# Fitting a minibinder to a TraR/DksA family regulator

The surface this binder covers is mostly helical, with acidic side chains beside a small hydrophobic patch and, farther along, a loop tyrosine and several basic residues. It belongs to a TraR/DksA family transcriptional regulator from an Actinomycetota bacterium. Every structure and outcome here is predicted, and none comes from a measurement.

Target sequence: MTDTTSQPFTKDELVEIRAGLAQQAATLRHDLADTRSDIDGITQDSGSAAGDDLADSGSKIFEREQEMYVAEQISESLSQVLFAIERIDEGTYGICEDCGLQIGRERLEAYPRATLCMSCKKRRAREG

Starting binder, 74 residues: SRIRYLYLIFRLQRIIDSADDNDEGADEEAEEIDREFEEAARAAGGDDSVRMQELLREFEYYRRLWRRLRAAAQ

Predicted structure:
Amino acid sequence: MTDTTSQPFTKDELVEIRAGLAQQAATLRHDLADTRSDIDGITQDSGSAAGDDLADSGSKIFEREQEMYVAEQISESLSQVLFAIERIDEGTYGICEDCGLQIGRERLEAYPRATLCMSCKKRRAREG
Amino acid sequence: SRIRYLYLIFRLQRIIDSADDNDEGADEEAEEIDREFEEAARAAGGDDSVRMQELLREFEYYRRLWRRLRAAAQ
Repeated sequence: MTDTTSQPFTKDELVEIRAGLAQQAATLRHDLADTRSDIDGITQDSGSAAGDDLADSGSKIFEREQEMYVAEQISESLSQVLFAIERIDEGTYGICEDCGLQIGRERLEAYPRATLCMSCKKRRAREG
Repeated sequence: SRIRYLYLIFRLQRIIDSADDNDEGADEEAEEIDREFEEAARAAGGDDSVRMQELLREFEYYRRLWRRLRAAAQ
């Protein structure tokens, strides 16, 4: 009889989850460094001339916006992955921060970085 | 290129994380992301680099995840 009332995962499962998150963190760090290097190169490019091809100018502006957006998202994802690893090490992974009940396994399979159960996430979205 | 696929992946991840069961705007944006992905894949002409293959698999993972979440919401 297994009595794991505080979290949905076994110790062996948590080891596997932690290893996957550590790999994700390594990948995200590499992607972030590459994306920041690309942004640095673009910020020195100011060559739009008066009356030039609008599609060409729009393409450069759009590319810069995509790179900045991607860098922000990588940074946020990295923080979330590191936080999830910390929760594993503290023994709180899979426990909702708001209500203290288990986060559903299917939600964690879909979004391993989740810190709220679906009910609490929906309640927070309604409030605010 | 790599940035375009990462852009589409992160847009899709945001929809997955934030969509309400009745969010028609999220459904419309997911359809646009699918179109943009198919256009980018067609234009790439089968780039077989290891990193590009990883990004394509990652996008397909989140595409399947979105479809599963939408089916469960019905």

The binder's helix 1 makes most of the initial contacts. Its I3, L6, Y7 and F10 lie along the target helix running from Q66 to I74, while its R2, R14 and D17 form salt bridges with target D38, E76 and K121. From binder helix 3, R51 pairs with target D31 and L65 rests against target A110.

Each design changes the template, meaning the best binder so far. Changes always refer to binder residues.

## Helix 1 and the target's helical face

Q: What does I3S+R14D+L65E do to the starting binder?

A: By the model, it is about as likely to bind as before. S3 trades packing against target Q66 and E67 for a hydrogen bond to E67, and D14 loses the arginine's links to target Q73 and E76. E65 still meets target A110, and binder I16 gains contact with A110 and Y111. Gains may offset losses, and the template stays.

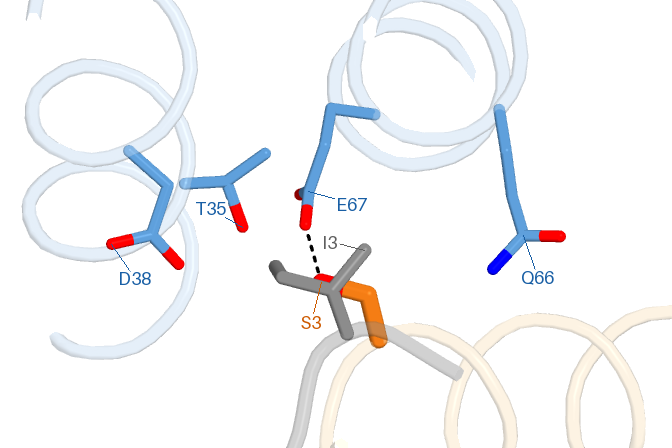
I3S near target T35, D38, Q66 and E67, with the old side chain gray, the new one orange and target residues blue. In every panel, a dashed line is a polar contact in that particular model; the description keeps to bonds found in a majority of the models.

Q: How does R2Q fare?

A: The predicted chance of binding is essentially unchanged, so the template keeps R2. Neutral glutamine gives up the salt bridge to target D38 and finds no lasting replacement, which suggests that this charge pair contributes little.

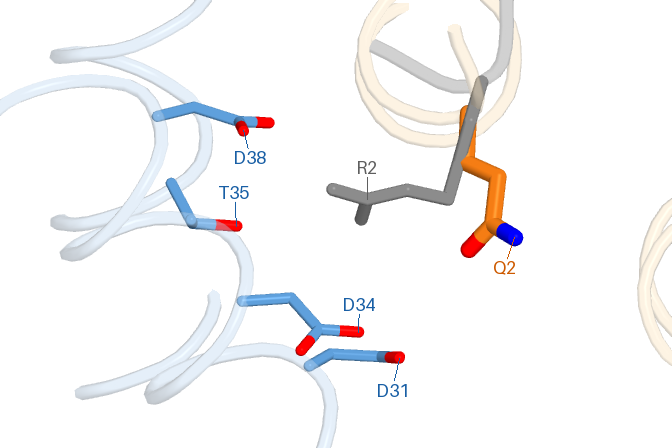
R2Q beside target D31, D34, T35 and D38.

Q: What about R11K?

A: Binding is neither more nor less likely in the model, and the change is not kept. Both side chains are positive, and neither holds a contact with the target here. Binder L6 picks up packing against target D31 without evident benefit.

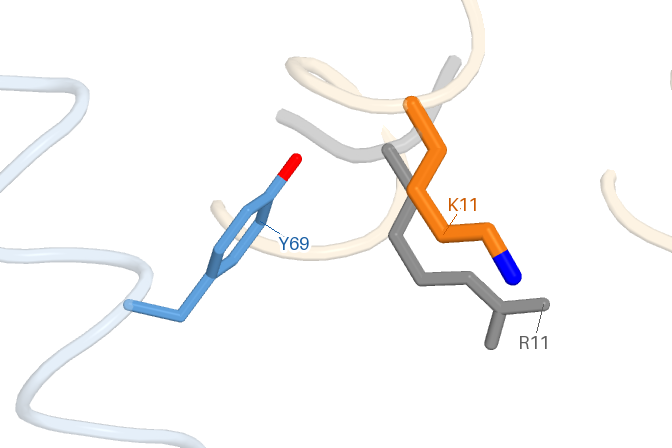
R11K with target Y69.

Q: What comes of F10Y+Q13L+D21P?

A: This design is more likely to bind, by the model, and becomes the template. Y10 adds a hydroxyl while preserving the ring's packing against target Q73 and I74. Q13 had grazed target S77 and R113, and loop residue D21 had grazed target K122, but neither replacement makes a lasting contact. Binder R2 also loses its bridge to target D38. These contacts do not explain the gain, and no single change can take the credit.

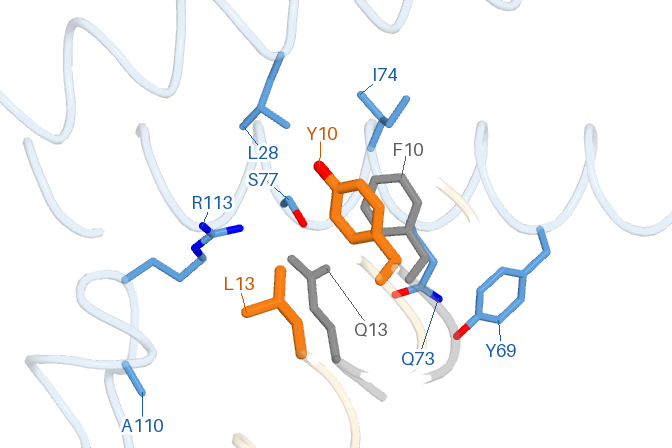
F10Y and Q13L among target residues including Q73, I74, S77 and R113.

## Helix 3 and the ends of helix 1

Q: What happens with R51Y, in helix 3?

A: The model finds it less likely to bind and cannot place the binder with confidence. R51 formed a salt bridge with target D31. Tyrosine has no positive charge to offer that carboxylate, a plausible reason for the setback.

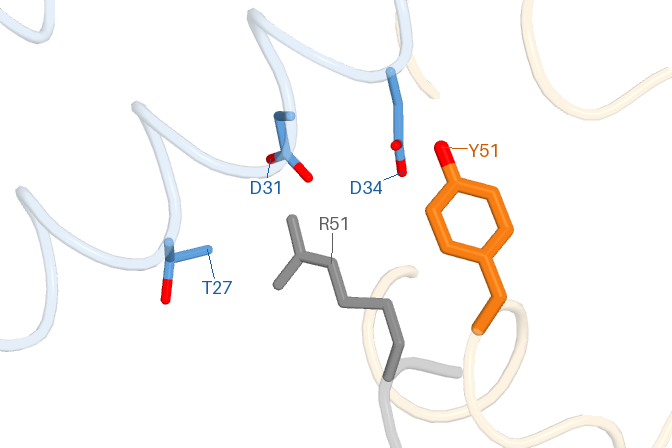
R51Y near target T27, D31 and D34.

Q: And S18Q, toward the end of helix 1?

A: Binding becomes more likely in the prediction, and Q18 joins the template. Serine had no regular partner, whereas the longer glutamine just reaches target K121 and A125. Binder L13 also gains packing against target R113, and binder L65 against target Y111, so the benefit may come from a better fit across this region.

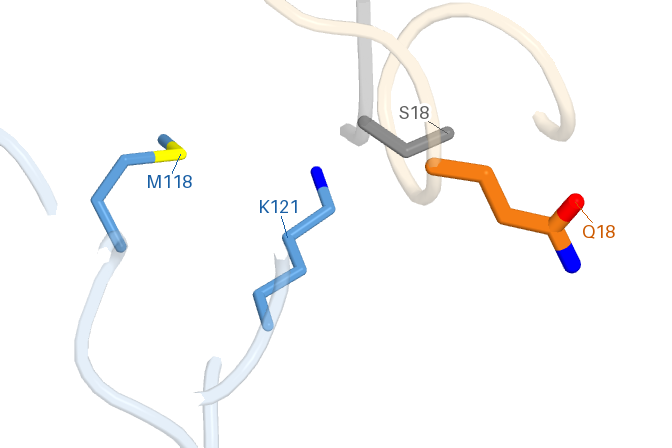
S18Q beside target M118 and K121.

Q: Where does Q53R lead?

A: It leaves the binder less likely to bind, by the model. Neither side chain at this helix 3 position engages the target consistently. Elsewhere, binder L13 and R51 lose packing against target R113 and H30, and binder D17 loses a backbone hydrogen bond with target K121. The effect appears to be indirect.

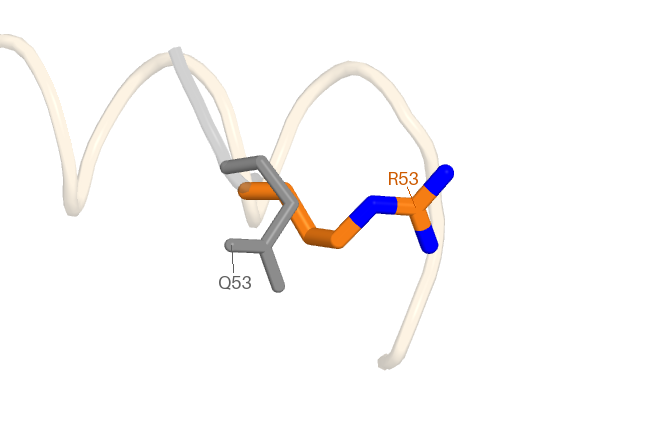
Q53R, with no target residue close enough to be drawn.

Q: How does Y61E compare with the template?

A: Its predicted likelihood of binding is lower. The helix 3 tyrosine brushed target Q24, A110 and P112. Glutamate keeps none of these contacts, and binder L13 loses its packing against target R113. A ring may suit this partly nonpolar spot better than a charge that needs to stay hydrated.

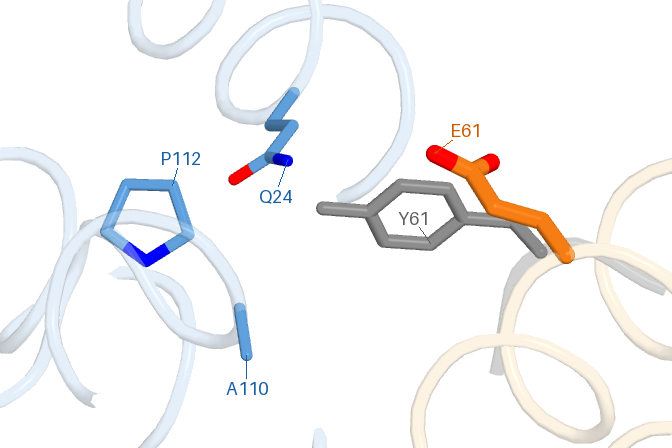
Y61E with target Q24, A110 and P112.

Q: What is the effect of I3T+L13A+I16Q?

A: The design is far less likely to bind, according to the model, which settles on no reliable arrangement. In the template, I3 lies against target T35 and E67, and L13 against target Y111 and R113. I16 also meets Y111 and makes a backbone hydrogen bond with target K121. Making these side chains smaller or more polar probably strips hydrophobic packing from both ends of helix 1, though their shares cannot be separated.

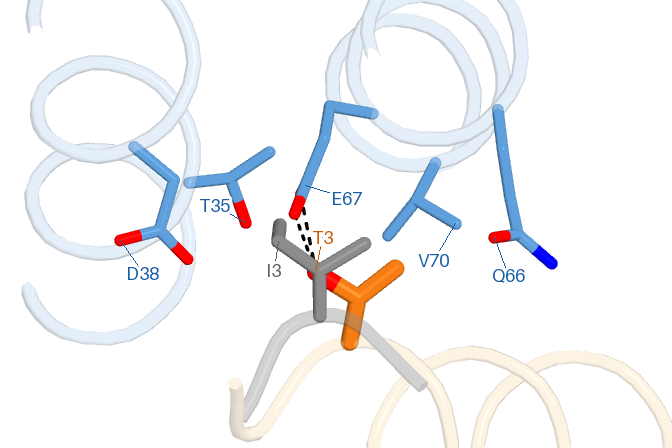
I3T among target T35, D38, Q66, E67 and V70.

Q: What does R51N do?

A: The model rates binding as less likely. In this template, R51 bridges to target D31 and D34 and leans on H30, while the short, neutral asparagine holds none of them. Binder R2 gains a bridge to D34, but binder Y10 loses its hydrogen bond to D31, and L65 parts from target Y111. Together with R51Y, this suggests that the acidic patch favors a long, positive side chain.

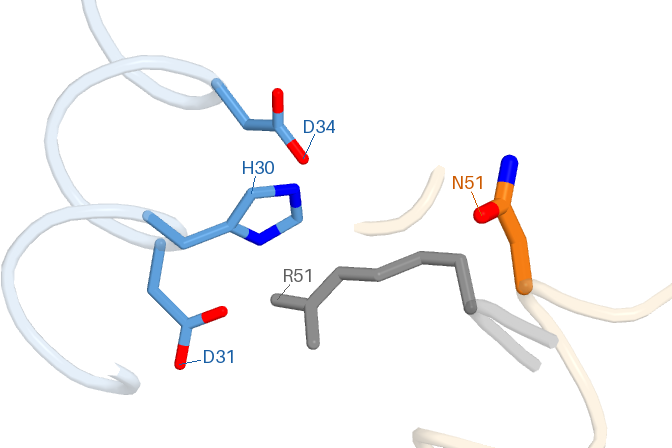
R51N beside target H30, D31 and D34.

Q: How does L13A+D20N+R68K turn out?

A: It is about as likely to bind as the template, by the model, and is not carried forward. A13 loses packing against target Y111 and R113, and binder L65 also loses Y111. In the loop, N20 still touches target K122 but without a salt bridge, while K68 drops a faint contact with target A110. Alanine is tolerated at position 13 in this company, hinting that I3T or I16Q mattered in the earlier combination.

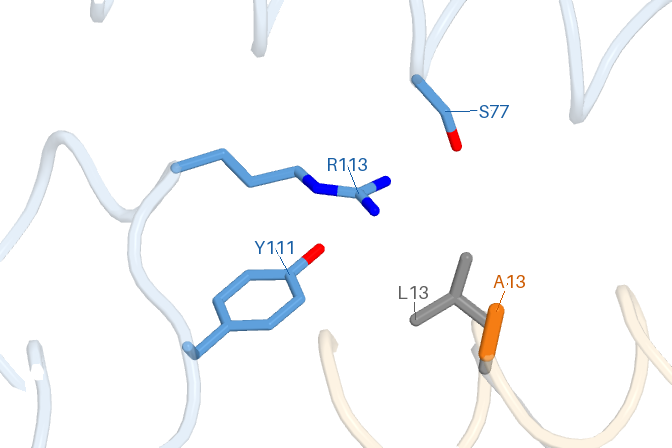
L13A near target S77, Y111 and R113.

## Around target D31 and Y69

Q: What follows from the charge reversal E54R?

A: Predicted binding becomes less likely. E54, in helix 3, hydrogen-bonded to target H30, whereas arginine lies against target T27 and bridges to D31. Meanwhile, binder L6 and Y10 lose their contacts with D31, and Y10 also leaves target L28. The new salt bridge may come at the price of displacing helix 1 contacts.

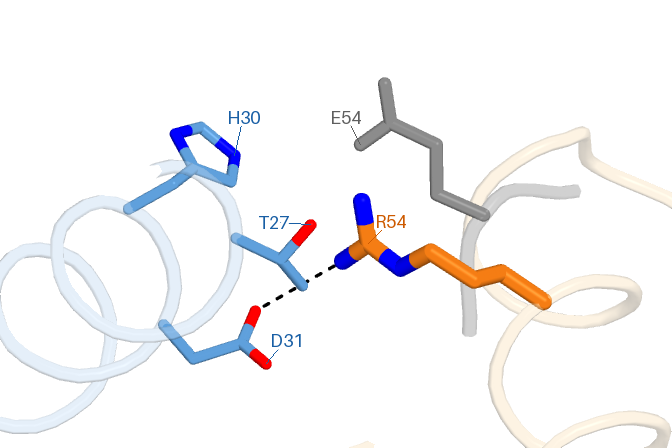
E54R with target T27, H30 and D31.

Q: What does the model make of R11Y?

A: It judges binding far less likely, and the binder's placement becomes uncertain. In the current template, R11 rests against target Y69. Since lysine was tolerated in the starting binder, this helix 1 position may prefer a flexible, positive side chain to a rigid ring. That contact alone does not explain so large a drop.

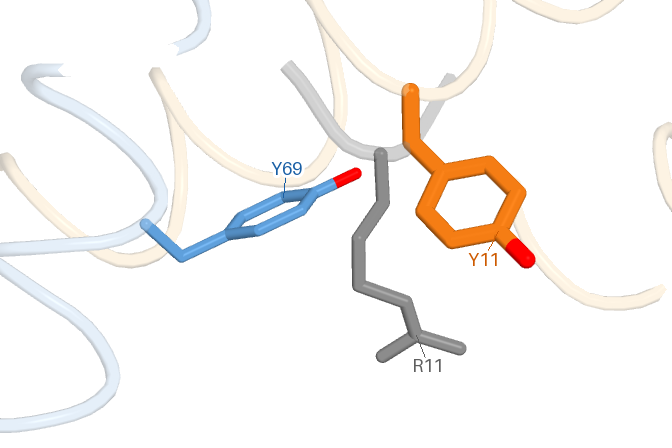
R11Y beside target Y69.

Q: And Y7L, one turn earlier in the helix?

A: This binder is less likely to bind, by the model. Leucine retains the tyrosine's packing against target Y69 and V70 but misses Q66. Binder I3, L6 and R51 lose contact with target T35, D31 and H30, respectively, although R2 regains its bridge to target D38. The ring's reach seems to matter as well as its hydrophobicity.

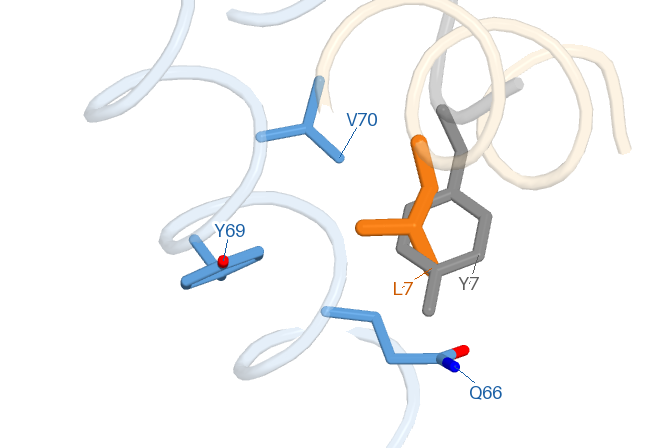
Y7L against target Q66, Y69 and V70.

## The target's A110 region and central helix

Q: How does Y61L+Y62Q+L69Y, all in helix 3, fare?

A: The modelled chance of binding falls. L61 and Q62 give up the tyrosines' light contacts with target Q24, A110, P112 and R113. Y69 packs against target E106, R107 and A110, where leucine only skimmed A110. Binder I16 and D17 gain contacts with A110 and R107, but binder L6 and Y10 lose target D31, and Y10 loses L28. A closer fit on one side may compromise the other.

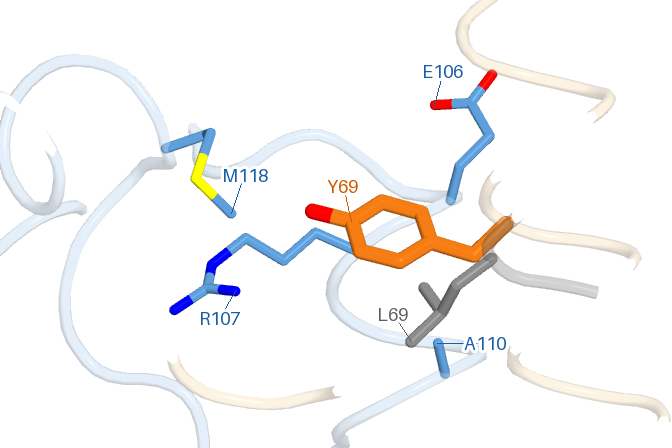
L69Y among target E106, R107, A110 and M118.

Q: What results from Y7L+Q18M+R68Y?

A: Binding is far less likely in the prediction. L7 again misses target Q66, M18 lies against target K121, and Y68 loses the arginine's slight touch on target A110. Binder R2 gains contacts with target D34 and D38, but I3 leaves target T35, and Y10 and D17 lose hydrogen bonds to target D31 and Y111. The drop exceeds that of Y7L alone, suggesting an added cost from one or both companions.

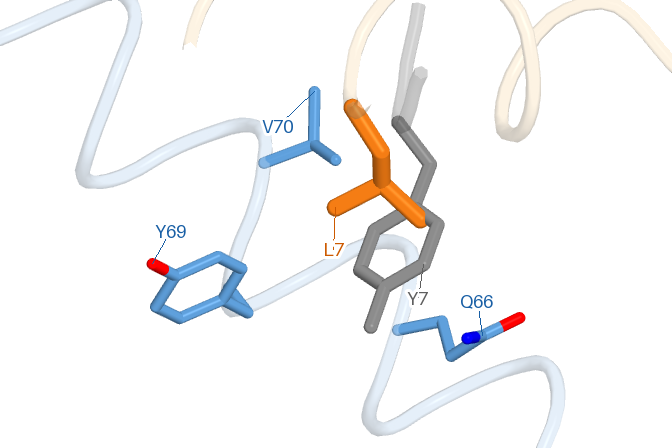
Y7L with target Q66, Y69 and V70.

Q: What about R2N+R14N+L65A?

A: By the model, this design is more likely to bind, and it becomes the template. Like the arginines before them, N2 only grazes target D34, and N14 target Y69 and Q73. A65 keeps target A110 but releases Y111. Binder Y62 gains a hydrogen bond to target R113 and A72 meets target E106, while D17 loses its backbone bond with target K121. A smaller residue 65 might let helix 3 settle closer, but no design isolates that change.

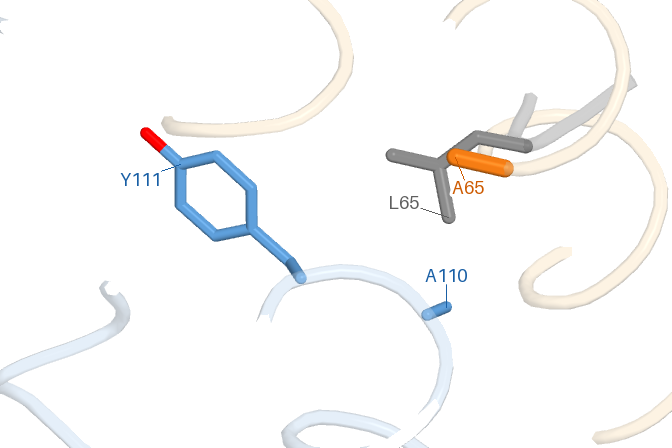
L65A beside target A110 and Y111.

Q: What does L56P do within helix 3?

A: It makes predicted binding more likely, so P56 is carried forward. Neither residue holds a target contact. Binder N14 now hydrogen-bonds to target Y69 and Q73, and I3 gains target V70. In exchange, binder L6 and Y7 lose packing against target D31 and V70, and D17 loses its hydrogen bond to target Y111. Proline usually disrupts helices, so a shift in the binder's shape is a possible cause.

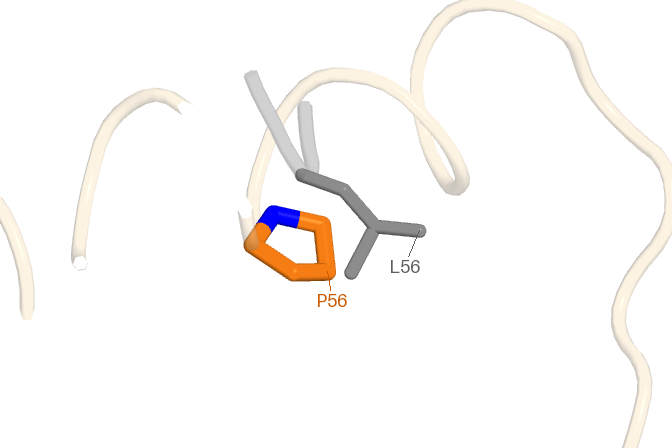
L56P, with no target residue near enough to be drawn.

Q: How does L13Y fare?

A: The model considers it far less likely to bind. Leucine packed against target Y111, while tyrosine both packs against and hydrogen-bonds to Y111 and R113. However, binder I16 loses Y111 and Q18 loses target K121. Since alanine was tolerated in an earlier combination, excess bulk is a plausible problem: the ring may make its own contacts at its neighbors' expense.

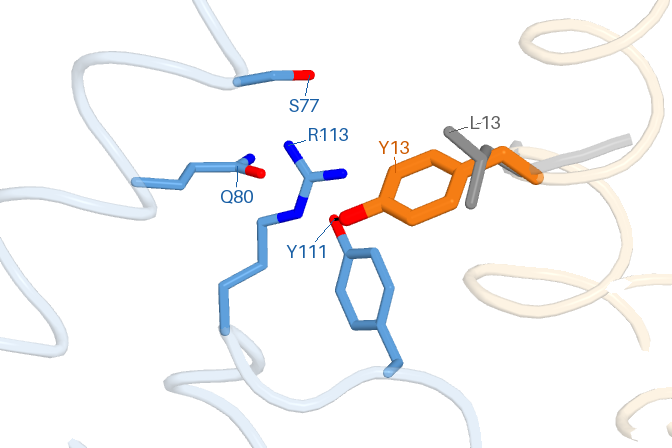
L13Y among target S77, Q80, Y111 and R113.

## The interface as a whole

The best design carries R2N+F10Y+Q13L+R14N+S18Q+D21P+L56P+L65A. By the model, it is far more likely to bind than the starting binder, and its interface is predicted with confidence.

Final sequence: SNIRYLYLIYRLLNIIDQADPNDEGADEEAEEIDREFEEAARAAGGDDSVRMQELPREFEYYRRAWRRLRAAAQ

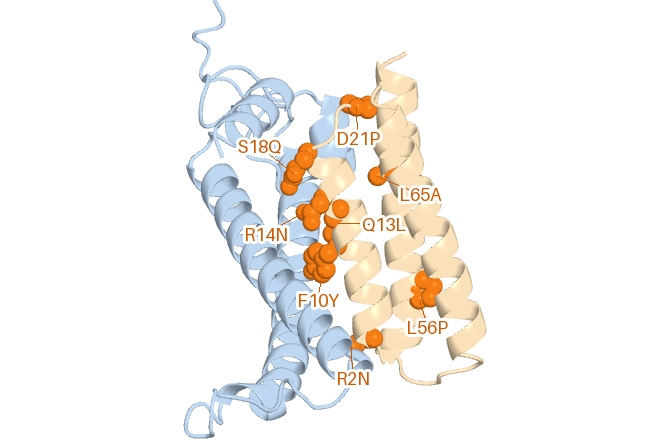
The final complex, with the target pale blue, the binder pale orange and side chains that differ from the start as orange spheres.

The predictions favor a binder whose helix 1 lays hydrophobic side chains along target Q66 to I74: aliphatic I3 and L6, and aromatic Y7 and Y10, with polar N14 adding hydrogen bonds. Farther on, medium-sized nonpolar L13 and I16 cover target Y111. Acidic D17 and D20 meet target R107, K121 and K122, and Q18 rests against K121. On helix 3, the favored pattern is a positive R51 facing target D31, with nonpolar A65, L69 and A72 against target E106 and A110. P56 is favored in this setting, though it offers no general rule for helices.

The predictions argue against tyrosine at binder positions 11 and 13, leucine at 7, neutral replacements for R51, arginine at 53 or 54, glutamate at 61, and thinning the hydrophobic contacts at 3, 13 and 16 together. They also favor judging a change by the whole interface, since several designs gain contacts at the changed residue, lose others elsewhere and end up less likely to bind.